# Substitutions in a minibinder against an alphaproteobacterial endonuclease

The target is an endonuclease from Alphaproteobacteria.

Target sequence: MAKYDFIACYLLANRQNGTLYTGVTSDLFQRMEQHKLGKGSVFAAKYGCDRLVWYARFPEMAPALQRERTIKGWPRQWKINLIEEHNRFWDDLSRQLSEYGW

Starting binder sequence: SDDDFGYIFYLYLTLKKKKMSEEDMEEFIDFIRDNARSYGGKMSVSRDGNKYFFEIRFKKSKDRNDFADNIEEILEYLKKAKGIEYKIKLEKKR

Modelled complex:
Amino acid sequence: MAKYDFIACYLLANRQNGTLYTGVTSDLFQRMEQHKLGKGSVFAAKYGCDRLVWYARFPEMAPALQRERTIKGWPRQWKINLIEEHNRFWDDLSRQLSEYGW
Amino acid sequence: SDDDFGYIFYLYLTLKKKKMSEEDMEEFIDFIRDNARSYGGKMSVSRDGNKYFFEIRFKKSKDRNDFADNIEEILEYLKKAKGIEYKIKLEKKR
Repeated sequence: MAKYDFIACYLLANRQNGTLYTGVTSDLFQRMEQHKLGKGSVFAAKYGCDRLVWYARFPEMAPALQRERTIKGWPRQWKINLIEEHNRFWDDLSRQLSEYGW
Repeated sequence: SDDDFGYIFYLYLTLKKKKMSEEDMEEFIDFIRDNARSYGGKMSVSRDGNKYFFEIRFKKSKDRNDFADNIEEILEYLKKAKGIEYKIKLEKKR
């Protein structure tokens, strides 16, 4: 079973308008699944930033890595604009990942 | 110029052993750096054993204060979850 399943660049927050973490992963579903099961993904728990507030899916890691570097360099307001374009209230988007059908 | 960055955030952070590795701390330093940059801040960090000293300079007091408020929430989480100790000091250079 091929597992290029959810290569993504993403933003985590600890709260609405809170501190942001920019990350990239080869499997966003697995990354966020541990959070939903209460096992405390080691990575997400490290900073208290466990709410998935934005993501973009990519067919390959290289463009995802480039997107992550680009976003890390942005002013905060640009990251907020990116989040709020489709997620005005910074809802935790990890719920919709479970509907991906794996 | 450097004279334009007169609003300073100092963070004195002490790790308790076996709660966070050096690799974990390097990742945290990058996390802080990225967030500081988002507010237009310039960061330096130094280490003495299990103690870390962050100096982050900002052009505007609002950016420094907003950064400090948001980062303190993360530091409080780490204090409770990982047992770190920290102190924040805000300063304005003339």

All structures and outcomes described here are computed rather than measured.

## 1. F28->V

With F28->V, in the binder's first helix, the design ranks lower than the start. The phenylalanine rests against target Y47 and hydrogen bonds to it through its own backbone, whereas the valine variant cannot be placed reliably. Valine is probably too short to replace the ring.

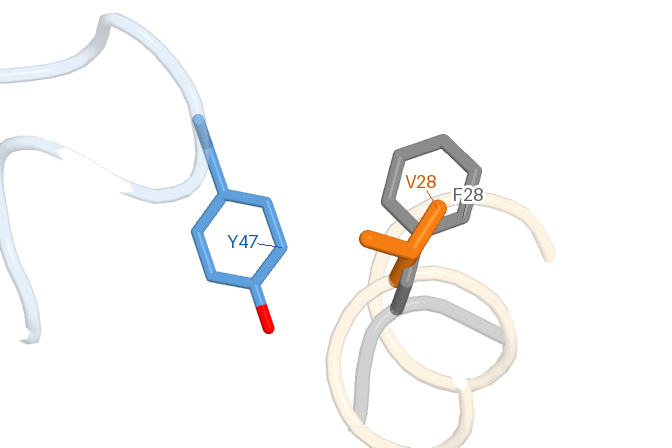
F28->V overlaid on the earlier pose, with the old side chain gray, the new one orange and target Y47 blue. Dashes in these pictures mark polar contacts in a single prediction; some don't hold up in repeat predictions, and the text doesn't count them.

## 2. D69->K

D69->K, in the binder's second helix, ranks far higher and becomes the current lead. Neither aspartate nor lysine keeps a steady contact with the target, so contacts do not explain the gain. The charge reversal may act indirectly, perhaps by stabilizing the helix.

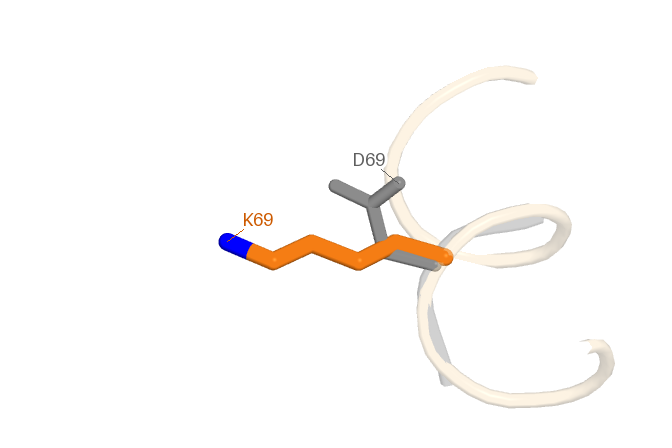
D69->K, with no target residue near enough to show.

## 3. N70->E

The calculation strongly disfavors N70->E at the next position. The binder's asparagine hydrogen bonds to target R15, lies against target G18 and bonds through its backbone to target T19. With glutamate, the binding mode becomes uncertain. This target loop seems to suit the length and neutral amide of asparagine.

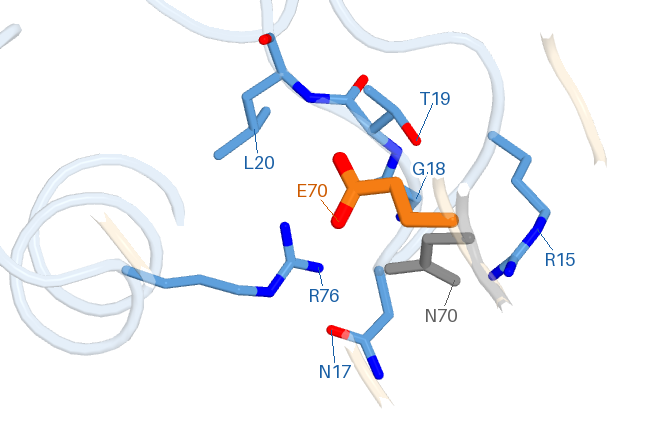
N70->E overlaid on the earlier pose near target R15, G18 and T19.

## 4. E73->D

Shortening a second-helix side chain by E73->D ranks far worse. Aspartate preserves the salt bridge with target R15 but loses glutamate's packing on that arginine and its hydrogen bond to target N14. The charge is unchanged, so reach probably matters here.

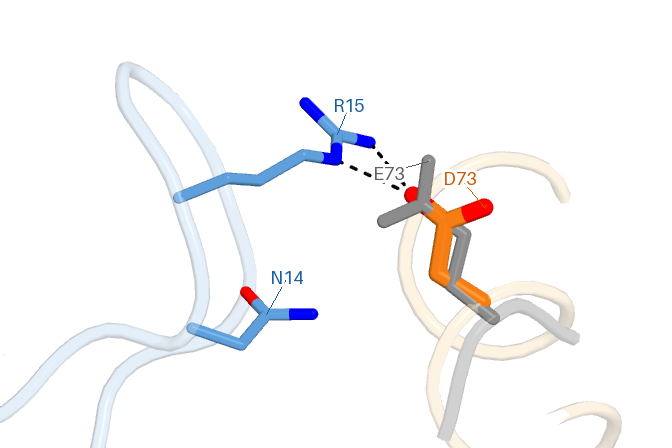
E73->D beside target N14 and R15.

## 5. F28->V

F28->V, now made in the lead carrying K69, ranks far lower. Phenylalanine again packs and hydrogen bonds with target Y47, and valine again leaves the complex poorly defined. The lysine evidently does not make the ring dispensable.

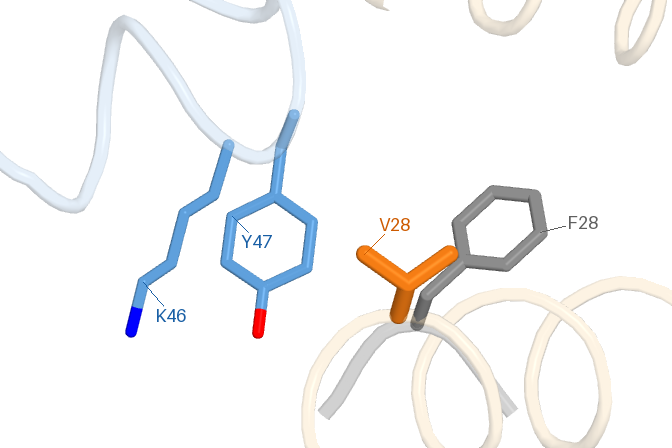
F28->V near target K46 and Y47.

## 6. N70->S

The N70->S design ranks below the current lead. Serine keeps the backbone hydrogen bond to target T19 and also bonds to it through its side chain, while binder Y77 gains packing on target A45. However, the contacts from position 70 to target R15 and G18 disappear, a loss that appears to outweigh these gains.

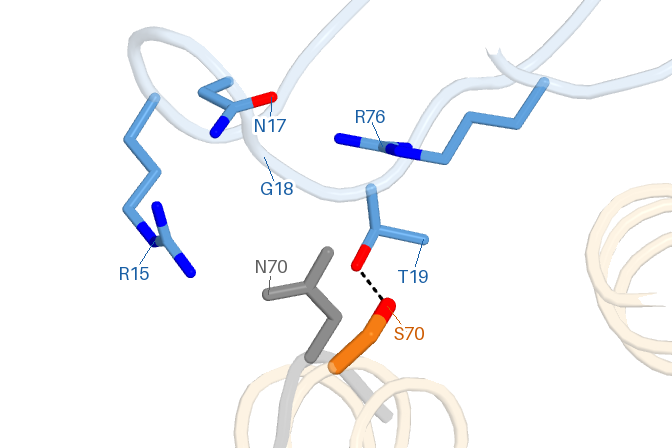
N70->S among target R15, N17, G18 and T19.

## 7. K17->S + A81->K

The pair K17->S + A81->K ranks higher and joins D69->K in the current lead. Binder position 17 lies in a loop and position 81 in the second helix. Neither engages the target steadily before or after, so contacts offer no explanation, and neither substitution can be credited alone.

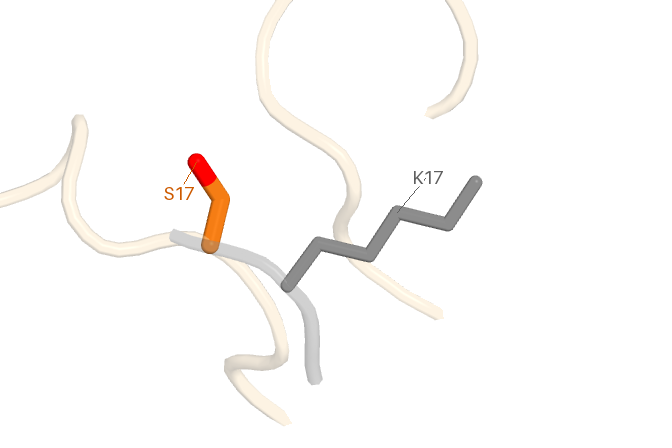
K17->S, with the old binder overlaid on the new pose and no target residue within drawing range.

## 8. D34->S

D34->S, in the first helix, is strongly disfavored. The aspartate only grazes target K72, and serine grazes target K72 and K79. Such marginal contacts do not account for so large a drop, although losing a negative charge near these lysines may weaken longer-range attraction.

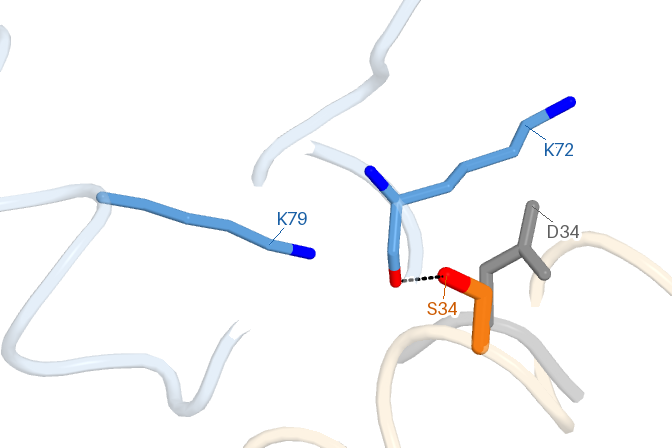
D34->S near target K72 and K79.

## 9. S38->K

Farther along the first helix, S38->K ranks far worse. Serine sits against target R76, their backbones joined by a hydrogen bond, but the lysine variant has no dependable placement. A long, positive side chain could crowd this close approach and repel the arginine.

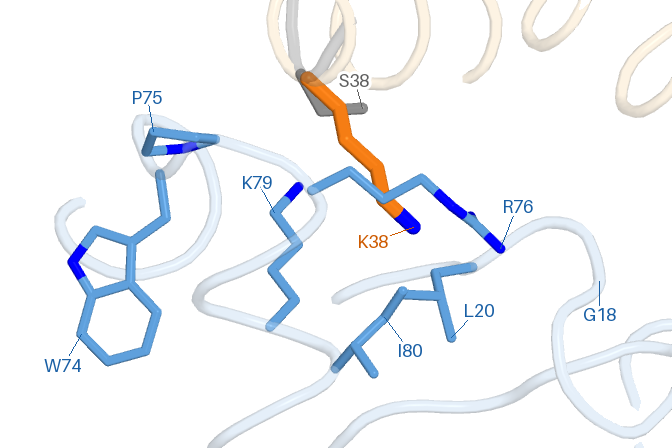
S38->K overlaid on the earlier pose near target W74, P75, R76 and K79.

## 10. S44->K + I71->W

Together, S44->K + I71->W rank far lower. Binder S44, in the second strand, has no lasting target contact, and binder I71, in the second helix, merely brushes target T19. The new complex is uncertain. Bulky tryptophan might disturb the binder's own packing, but its effect cannot be separated from the lysine's.

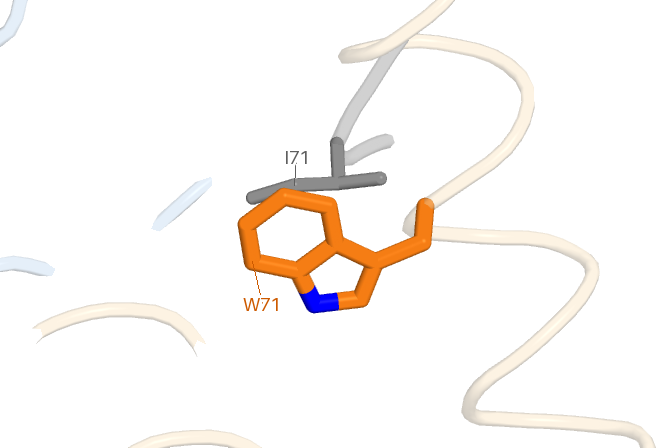
I71->W, with no target residue close enough to draw.

## 11. K82->A

The calculation favors K82->A, which is carried into the current lead. This second-helix lysine just reaches target K46, whereas alanine makes no steady contact. Removing a positive charge beside another plausibly relieves repulsion. The gain comes even though binder E27 stops packing against target F43.

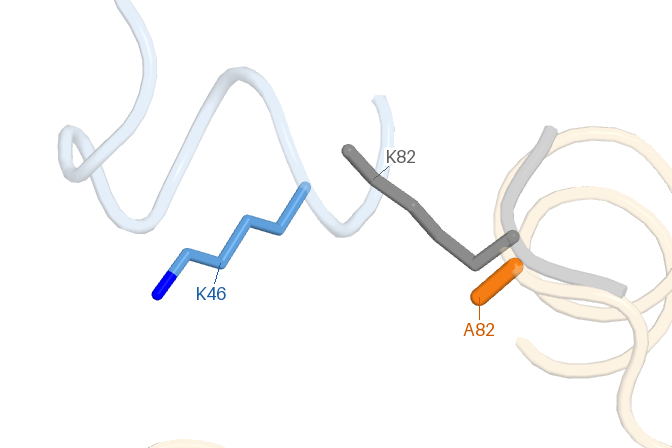
K82->A beside target K46.

## 12. N70->E

Repeated in the updated lead, N70->E ranks far worse. Glutamate retains the backbone hydrogen bond to target T19 and forms a salt bridge with target R76. It gives up asparagine's hydrogen bonds to target R15 and the target N17 backbone, along with packing on target G18. Glutamate's side chain cannot donate hydrogen bonds, and the new charge pair apparently fails to make up for the lost fit.

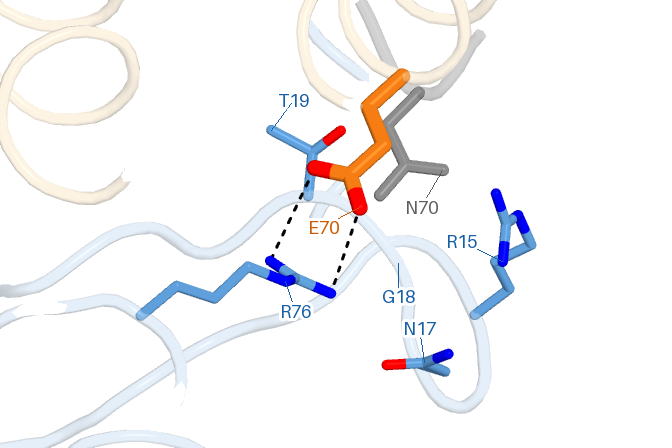
N70->E with target R15, N17, G18, T19 and R76.

## 13. D24->E + E27->M

The first-helix pair D24->E + E27->M is strongly disfavored. Both original residues form salt bridges with target K46, and binder D24 also packs against it. The variant cannot be positioned with confidence. Lengthening one acid and removing the other may disrupt this pairing, though either change could dominate.

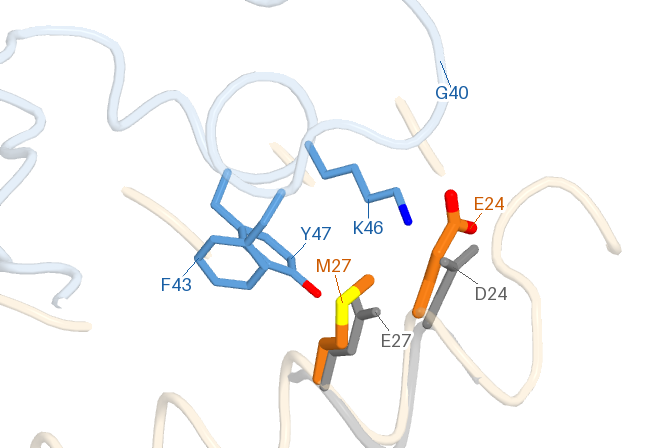
D24->E + E27->M overlaid on the earlier pose near target F43, K46 and Y47.

## 14. E73->I + Y77->H

With E73->I + Y77->H in the second helix, the design ranks lower. Isoleucine still leans on target R15 but loses the salt bridge, as well as the hydrogen bond to target N14. Histidine preserves tyrosine's hydrogen bond to the target A45 backbone and its packing on target K46, Y47 and G48. Elsewhere, binder E27 and L78 gain packing on target F43 and K46, respectively. The lost polar contacts are a likely cause, consistent with E73->D, but neither substitution is tested alone.

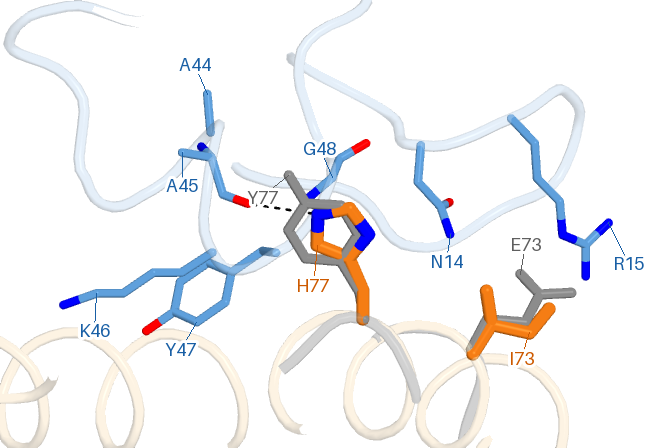
E73->I + Y77->H with target N14, R15 and A44 through G48.

## 15. F28->W + S38->F

Enlarging two first-helix residues by F28->W + S38->F ranks far worse. In the current lead, these positions meet target Y47 and R76, respectively; the variant yields no trustworthy arrangement. Either larger side chain might hold the helix away from the target.

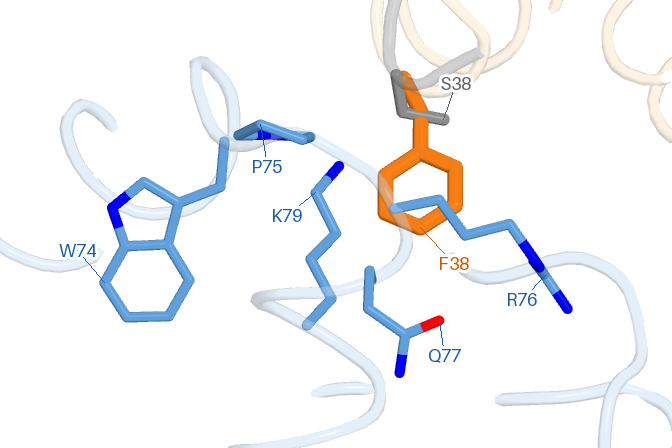
S38->F overlaid on the earlier pose near target W74, P75 and R76.

## 16. F28->Y

F28->Y ranks far below the current lead. Tyrosine adds only a hydroxyl to the ring that rests on target Y47, yet the binding mode becomes unclear. Taken with the valine results, this suggests a site sensitive to both shape and polarity.

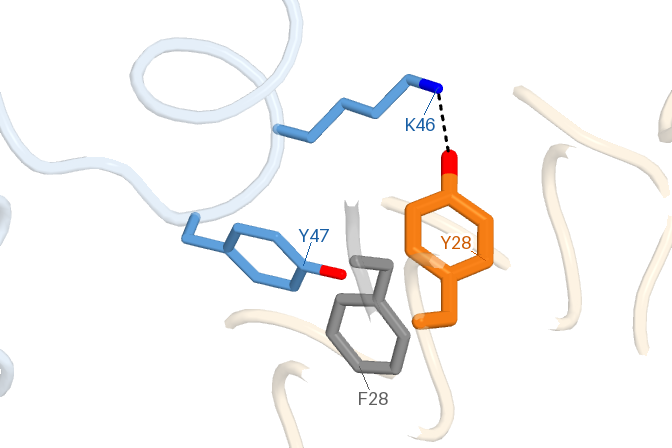
F28->Y beside target K46 and Y47.

## 17. L78->A

L78->A, in the second helix, ranks about the same and is not kept. Alanine touches target Y47 as leucine does, and binder E27 regains packing on target F43. Leucine's extra bulk seems to contribute little.

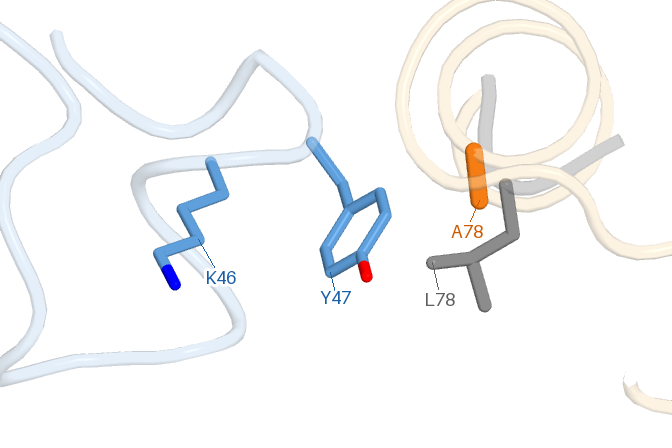
L78->A near target K46 and Y47.

## 18. G83->D

G83->D leaves the ranking essentially unchanged, and the current lead stands. Neither residue at this binder loop position contacts the target consistently, which fits the lack of effect.

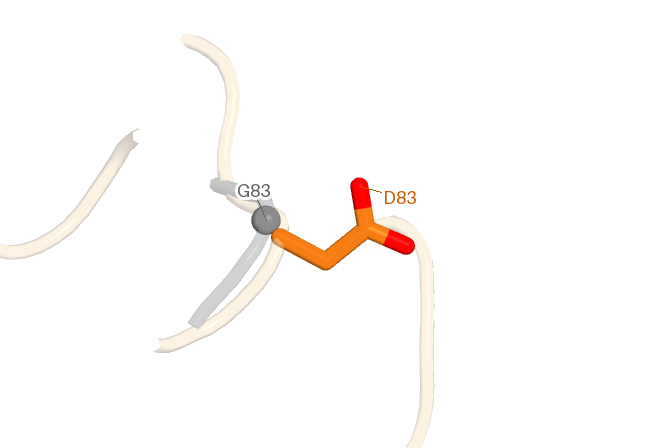
G83->D, with no target residue near enough to appear.

## The best design and what the target favors

The best design carries K17->S + D69->K + A81->K + K82->A. It ranks far higher than the start, and its interface is predicted with confidence.

Final binder sequence: SDDDFGYIFYLYLTLKSKKMSEEDMEEFIDFIRDNARSYGGKMSVSRDGNKYFFEIRFKKSKDRNDFAKNIEEILEYLKKKAGIEYKIKLEKKR

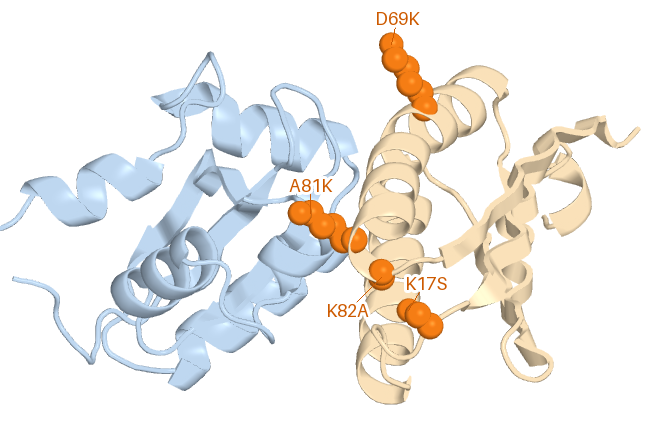
The final complex, with the target pale blue, the binder pale orange and side chains that differ from the start as orange spheres.

The predictions favor preserving the contact face of both binder helices. On the first, acidic D24 and E27 pair with target K46, phenylalanine at 28 meets target Y47, and small S38 lies close to target R76. Aspartate is also preferred over serine at binder position 34. Other modelled contacts remain untested: binder F31 packs on target T19, Y21 and F43, binder N35 bonds to the target L20 backbone, and binder Y39 engages target R76.

On the second helix, the predictions favor an amide at binder N70 and a full-length acid at binder E73, facing the target loop from N14 to T19. Binder I74, Y77 and L78 supply nonpolar packing around target Y47, although alanine suffices at 78.

The calculation disfavors valine or tyrosine at binder position 28, lysine at 38, glutamate or serine at 70, and a shorter acid at 73. Its gains come from charge-changing substitutions at positions with little or no target contact, most clearly adding lysine at 69 and removing it at 82.